# Antibody Fv variants against a Cytophagales nucleotidyltransferase domain-containing protein

The target was a nucleotidyltransferase domain-containing protein from Cytophagales.

Target sequence: METTYQPKALSPDQLQALSQEVKQALTELYGERLAQVVLYGSYARGDFRAESDIDYMVILNDTEVKSANEIRYMIDAVYDLSEKHTTLISVKPTSLKKYLQSDLFLYQDVRREGKVV

Starting Fv, numbered sequentially along each chain: VH: EVQLVQSGAEVKKPGASVKVSCKASGYTFRFSYIHWVRQAPGQGLEWIGGISLFKGTAKYRQKFQGRVTMTADTSTSTVYMELSSLRSEDTAVYYCARTRHSGPGATPAGKLDVWGQGTLVTVSS VL: DVQVTQSPSSLSASVGDRVTITCRSSQSALNEFDFELLSWYLHKPGKAPQLLIYEASFRASGVPDRFSGSGSGTDFTLTISSLQPEDFATYYCMQVLDGLYTFGQGTKVEIK

Here is the predicted structure of the unmutated complex.
């Protein structure tokens, strides 16, 4: 009896395809509010494992961003893409100002290691 | 439509084990957690534990740790909960329930949106 | 361990009444992503529990708009604006903290 799914990491081509679809879905949802989508975390660094999430920072032109509100707004698209691409997608909405200027380690790491989609 | 269908009622003696099944349909099984919640007669709802079908890991409430095991068979889209060393206070209706799974930052925990019909487990001497 | 307490434990009301049930937690339900991980369920004898409200204030699909949730941090409220005969049930709040799911003890709503 198999107890669970055996996760498999995305190849570079699969990651590219997913990132383009994420960008497209968010562009359709947000229009002018969307500044950038940045891949970060283990897939940006290259040290991912089979069960690793694929992390995207969703950078909005809004002066303030309430993460829970934006995640609720995009969650159906994220679910659909996760199922289509057989992977877990994690999203972090933020303002452009915070992305550019925050001293928190997360934002420093994303600015250093992230890849614009 | 999304459904969770559970196995039938069980009658057990103290000290035995019970294994309840929960078969999922209508969605992509591996992108979910399945949780188990029970209600003893005259009592409220009590969470037992849950299993991530993407990661294959389970977490249990401490009082059940060591007596409960949650497993899954992906070929049949079925989750199992086995509770051992049964006592009379384990008499309850056992429910399975789903949350969707899309990663830590995207899926708020605690949205148990689909429930099984319940399985009565009676433990009597 | 989180302690989750509902008030009242039971109540009787007439059809058309406004009913308010409170849920109080020993620890904040706000997580690191600014979600309030507090939900409300309806449970009738012989039936599976049914999700009513998630993330403190959002109605689940198909739930009538007479049900509303409010509150934040440690104090939450479920309101039924005009009680209907089908609303006779026991109501539970539930909080998630550190991956552990904790139900309140329940509030039984009886129709006079």

Nothing was measured in a laboratory; every structure and outcome was a computed prediction.

## Round 1: heavy-chain Arg30 to Ile and Ser52 to Asp; light-chain Asp34 to Ser and Phe58 to Ser

In our computational screen, these swaps were predicted to leave binding about unchanged, so the starting design remained the current lead. Heavy-chain Ile30 lay against target Tyr5, as arginine had, while light-chain Ser58 gave up most of the ring's contact with target Arg72. The other two positions had little contact before or after.

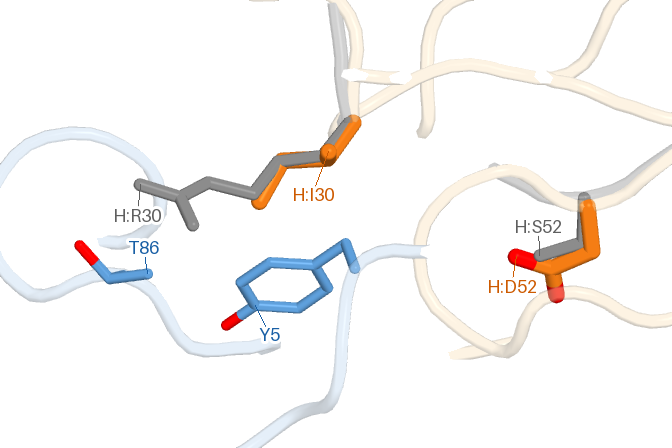
Heavy-chain Arg30 to Ile and Ser52 to Asp, with old side chains gray, new ones orange, and target Tyr5 and Thr86 blue. Only one of the repeated predictions is pictured each time, with dashes for its possible hydrogen bonds; the text follows the consensus of the predictions, so the two can differ.

## Round 2: heavy-chain Phe54 to Tyr, Gly56 to Asn, Ala106 to Leu and Thr107 to Met

Model output showed essentially unaltered binding, and the swaps were dropped. Heavy-chain Phe54 had touched target Tyr5, Pro7, Thr87 and Leu88; tyrosine kept only Leu88, adding a hydrogen bond to its backbone. Heavy-chain Leu106 reached target Ile71, Ile75, Ser90 and Val91, possibly offsetting that loss. Neither remaining swap made lasting contact.

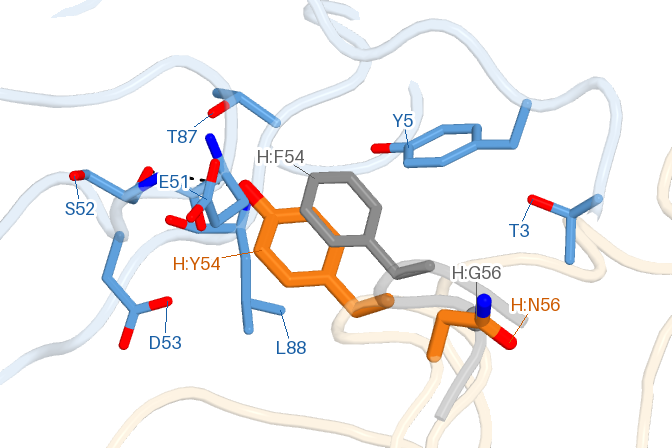
Heavy-chain Phe54 to Tyr and Gly56 to Asn, with target Tyr5, Thr87 and Leu88.

## Round 3: heavy-chain Phe31 to Ser

This swap left the predicted interaction much as it was and was not kept. Phenylalanine had covered target Ser82, Glu83, Thr86, Thr87 and Leu88, whereas serine only grazed that patch, and the binder shifted position. Despite its broad contact, the ring apparently offered little net benefit.

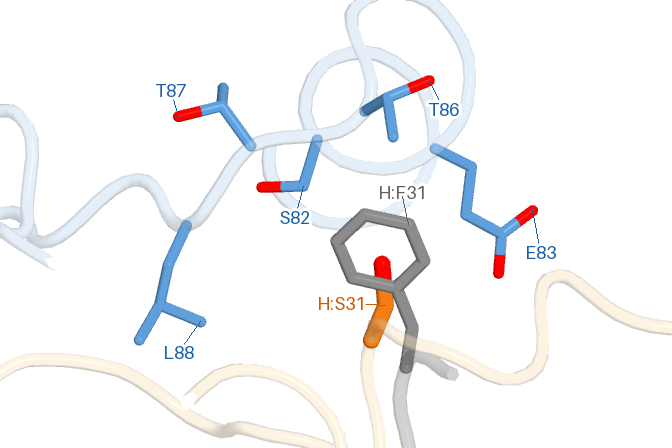
Heavy-chain Phe31 to Ser, with target Ser82, Glu83 and Leu88.

## Round 4: heavy-chain Arg30 to Phe and Phe54 to Leu; light-chain Phe58 to Asn

In the screen, this combination was predicted to weaken binding and was set aside. The original heavy-chain pair had both touched target Tyr5, and light-chain Phe58 had rested on target Arg72. The variant could not be placed reliably, so its contacts could not explain the decline.

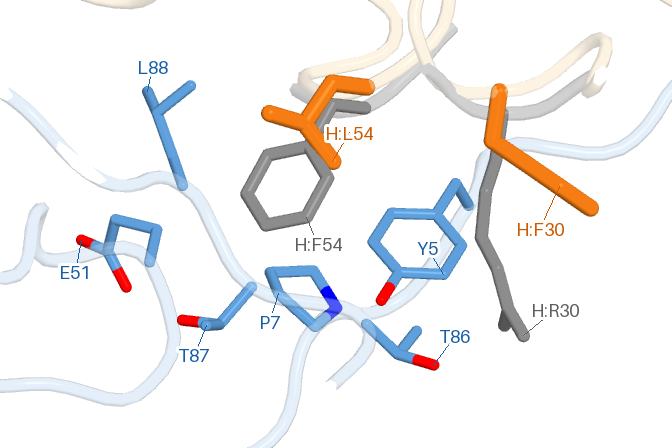
Heavy-chain Phe54 to Leu and Arg30 to Phe, with target Tyr5, Pro7 and Leu88.

## Round 5: heavy-chain Phe31 to Tyr and Gly103 to Tyr; light-chain Asp34 to Phe

The model indicated impaired binding, and the current lead stood. Heavy-chain Tyr31 added a hydrogen bond to the backbone of target Thr87, and heavy-chain Tyr103 met target Ser90, while light-chain position 34 stayed peripheral. Heavy-chain Ser102 lost target Tyr79, but that had also happened in neutral rounds. Losing glycine's flexibility may have mattered more.

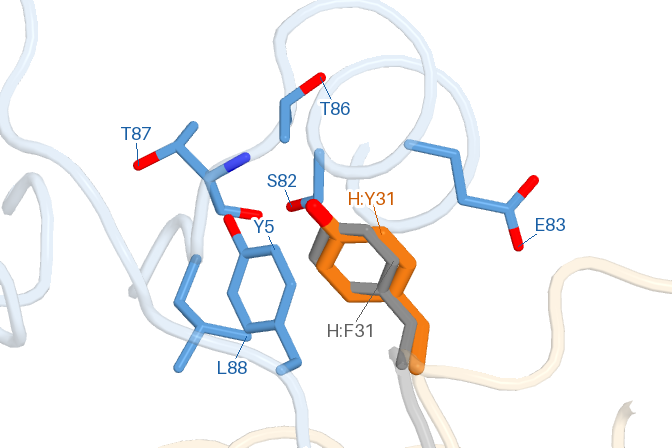
Heavy-chain Phe31 to Tyr, with target Ser82, Glu83 and Thr87.

## Round 6: heavy-chain Gly103 to Arg and Pro104 to Gln; light-chain Glu55 to Trp

These swaps weakened the predicted interaction and were discarded. Heavy-chain Arg103 formed a salt bridge with target Asp53, which heavy-chain position 104 stopped touching. Light-chain Trp55 reached target Ile71 but forfeited glutamate's salt bridge with target Arg72. The new charge pair may not have compensated for the old one.

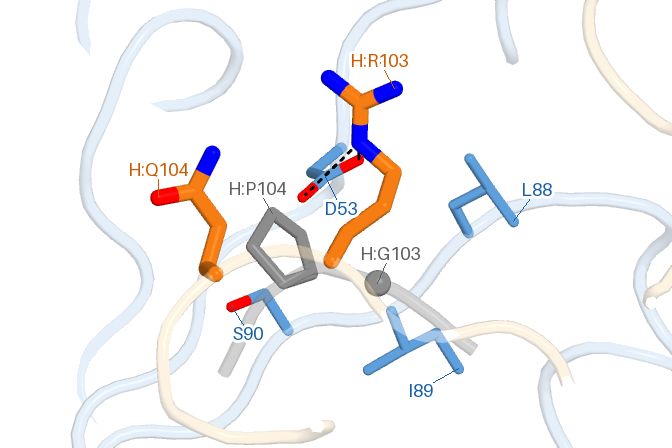
Heavy-chain Pro104 to Gln and Gly103 to Arg, with target Asp53, Leu88 and Ser90.

## Round 7: heavy-chain Phe31 to Tyr, Arg100 to Asn, Gly103 to Leu and Gly105 to Tyr

The screen predicted roughly unchanged binding, leaving the current lead in place. Heavy-chain Asn100 lost arginine's contact with target Tyr79 and its salt bridge to target Glu83. In possible compensation, heavy-chain Tyr31 hydrogen-bonded to the target backbone, heavy-chain Leu103 met target Ile75, and heavy-chain Tyr105 met target Ile71 and Ser90.

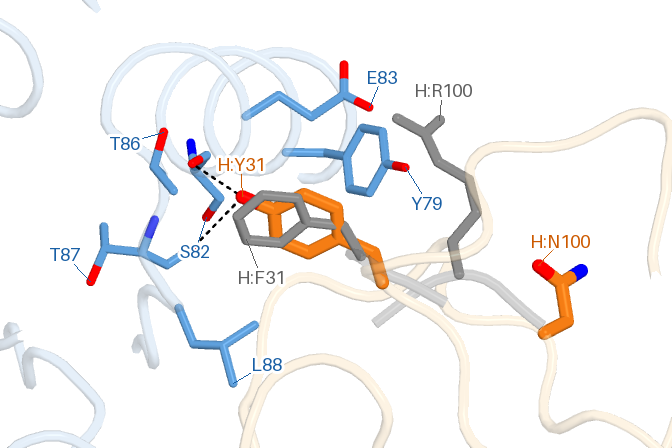
Heavy-chain Phe31 to Tyr and Arg100 to Asn, with target Tyr79, Ser82 and Glu83.

## Round 8: heavy-chain Phe31 to Leu

Model output showed greatly improved binding, and this variant became the current lead. Leucine retained the contacts with target Ser82 and Glu83, on a helix, but not those with Thr86, Thr87 and Leu88. That smaller footprint did not itself explain the gain. Since serine had been neutral, a medium aliphatic side chain plausibly fitted more easily than a ring while preserving packing that serine could not.

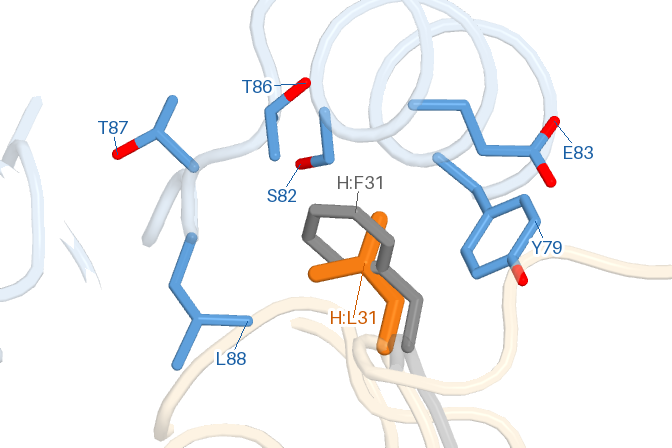
Heavy-chain Phe31 to Leu, with target Tyr79, Ser82 and Glu83.

## Round 9: heavy-chain Arg30 to Ile, Tyr33 to Asp, Lys55 to Arg and Pro104 to Ser

This set left the computed interaction about the same and was not carried forward. Heavy-chain Arg55 gained a salt bridge with target Asp53, while heavy-chain Ser104 traded proline's contact there for backbone hydrogen bonds with target Ile89 and Ser90. Heavy-chain Ile30 stayed on target Tyr5, and heavy-chain position 33 remained unengaged. The added polar bonds may only have repaid the cost of displacing water.

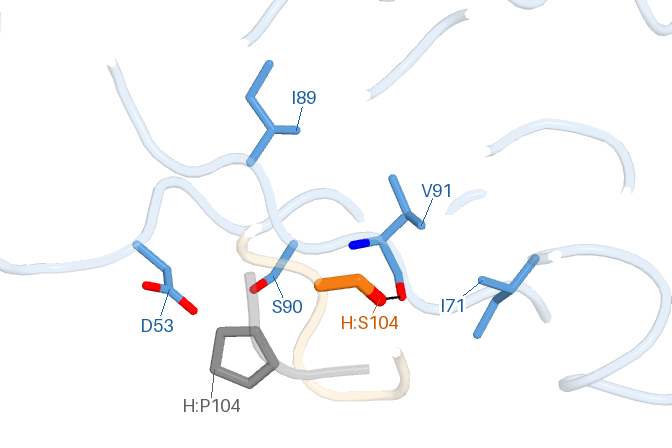
Heavy-chain Pro104 to Ser, with target Asp53, Ile89 and Ser90.

## Round 10: heavy-chain Leu31 to Ile and Ser102 to Leu; light-chain Asp34 to Gly

In our screen, these swaps were predicted to strengthen binding, and all entered the current lead. Where serine had packed only against target Tyr79, heavy-chain Leu102 also reached target Ile75 and Val78, a nonpolar helix face suited to leucine. Heavy-chain Ile31 added packing against target Tyr79, Thr86, Thr87 and Leu88, plus a backbone hydrogen bond to that tyrosine. Light-chain Gly34 only brushed target Ala68. No swap's contribution was isolated.

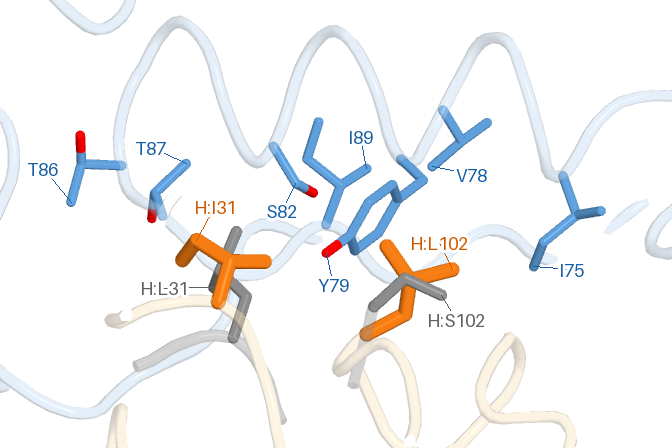
Heavy-chain Leu31 to Ile and Ser102 to Leu, with target Ile75, Val78 and Tyr79.

## Round 11: heavy-chain Arg30 to Asn, His101 to Val and Pro104 to Tyr; light-chain Phe33 to Ser

The model reported impaired binding, so the set was dropped. Heavy-chain Asn30 lost arginine's hydrogen bond to target Tyr5 and its contact with target Thr86. Nearby, heavy-chain Thr28 and Ile31 lost hydrogen bonds to target Glu83 and Tyr79, respectively, though heavy-chain Val101 still touched target Leu88. The losses may have outweighed new backbone bonds from heavy-chain Tyr104 and light-chain Ser33.

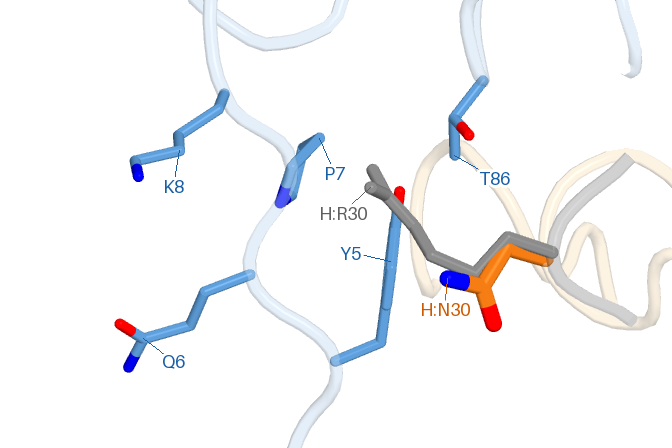
Heavy-chain Arg30 to Asn, with target Tyr5, Pro7 and Thr86.

## Round 12: heavy-chain Arg30 to Ile

On its own, this swap made no clear difference to the predicted interaction, and the current lead stayed. Isoleucine lost the hydrogen bond to target Tyr5 but still lay against Tyr5 and Thr86, while the heavy-chain framework gained contacts with target Glu2 and Thr4. Arginine's charge therefore appeared dispensable.

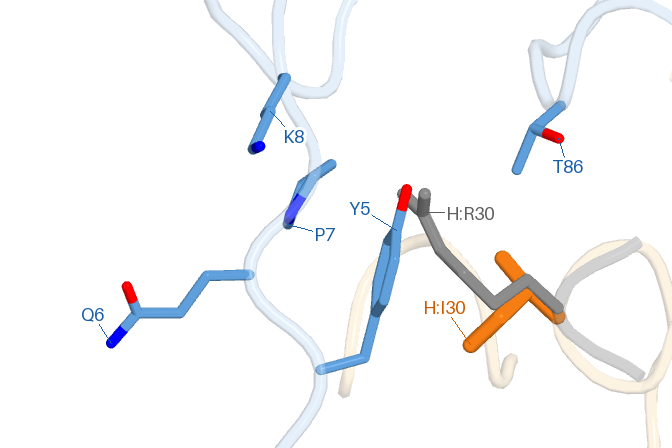
Heavy-chain Arg30 to Ile, with target Tyr5, Pro7 and Thr86.

## Round 13: heavy-chain Phe54 to His, Gly56 to His, Gly103 to Glu and Pro104 to Glu

The screen predicted far weaker binding, and the swaps were rejected. Heavy-chain Glu103 lost glycine's backbone hydrogen bond with target Ile89 and sat near target Asp53, probably causing charge repulsion. Heavy-chain Glu104 found no stable partner. Heavy-chain His54 retained only target Leu88, although heavy-chain His56 picked up target Thr3, Tyr5 and Pro7.

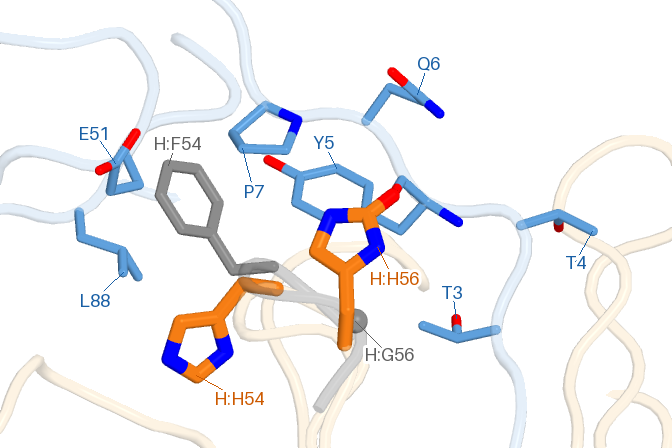
Heavy-chain Phe54 to His and Gly56 to His, with target Thr3, Tyr5, Pro7 and Leu88.

## Round 14: heavy-chain Arg30 to Ile, Ile31 to Leu, His101 to Gln and Pro104 to Lys

Model output showed improved binding, making this variant the current lead. Heavy-chain Lys104 made backbone hydrogen bonds to target Asp53 and Ser90, which proline had only skimmed. Tyrosine had formed the same bonds in round 11, so any advantage of lysine may have come from its positive charge near the aspartate. Heavy-chain Ile30 and Gln101 kept target Tyr5 and Leu88, respectively, and heavy-chain Leu31 narrowed its contacts to target Tyr79, Ser82 and Glu83. The gain could not be assigned to one swap.

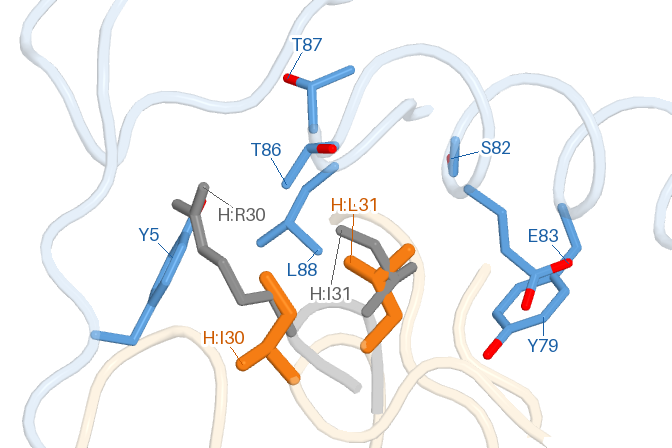
Heavy-chain Ile31 to Leu and Arg30 to Ile, with target Tyr5, Tyr79, Ser82 and Glu83.

## The resulting design

The round 14 variant was the best overall, with a confidently modelled interface and far stronger predicted binding than the start. It carried heavy-chain Ile30, Leu31, Gln101, Leu102 and Lys104, and light-chain Gly34.

Final sequence: VH: EVQLVQSGAEVKKPGASVKVSCKASGYTFILSYIHWVRQAPGQGLEWIGGISLFKGTAKYRQKFQGRVTMTADTSTSTVYMELSSLRSEDTAVYYCARTRQLGKGATPAGKLDVWGQGTLVTVSS VL: DVQVTQSPSSLSASVGDRVTITCRSSQSALNEFGFELLSWYLHKPGKAPQLLIYEASFRASGVPDRFSGSGSGTDFTLTISSLQPEDFATYYCMQVLDGLYTFGQGTKVEIK

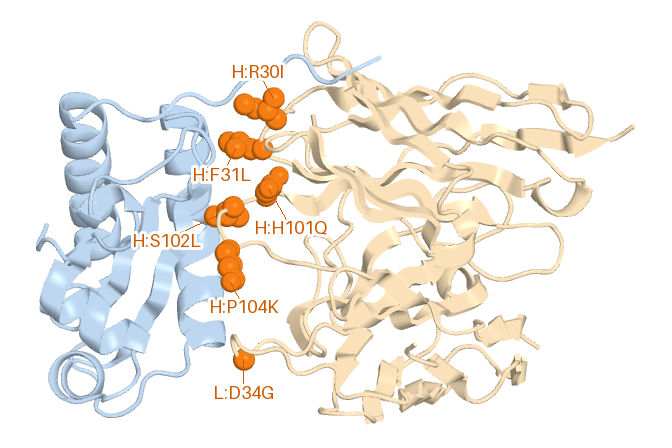
The final complex, with the target pale blue, the binder pale orange and side chains that differ from the start as orange spheres.

## What the predictions favored

The predictions favored medium aliphatic side chains against the target helix spanning Ile75 to Glu83. The clearest case was leucine at heavy-chain position 31; heavy-chain Leu102 was supported only in combination. Near target Asp53 and the Leu88 to Val91 strand, they favored heavy-chain Gly103 and Lys104, both bonding through their backbones. Heavy-chain position 30 accepted arginine or isoleucine against target Tyr5.

Retained residues also carried the modelled interface. Heavy-chain Phe54 spanned target Tyr5, Pro7 and Leu88, heavy-chain Arg100 paired with target Asp76, and light-chain Phe35, Glu55 and Phe58 surrounded target Arg72 with rings and an opposite charge.

The predictions argued against phenylalanine or serine at heavy-chain position 31. Less certainly, because these swaps came in groups, they disfavored acidic residues near target Asp53, leucine or histidine in place of heavy-chain Phe54, and loss of the salt bridge to target Arg72.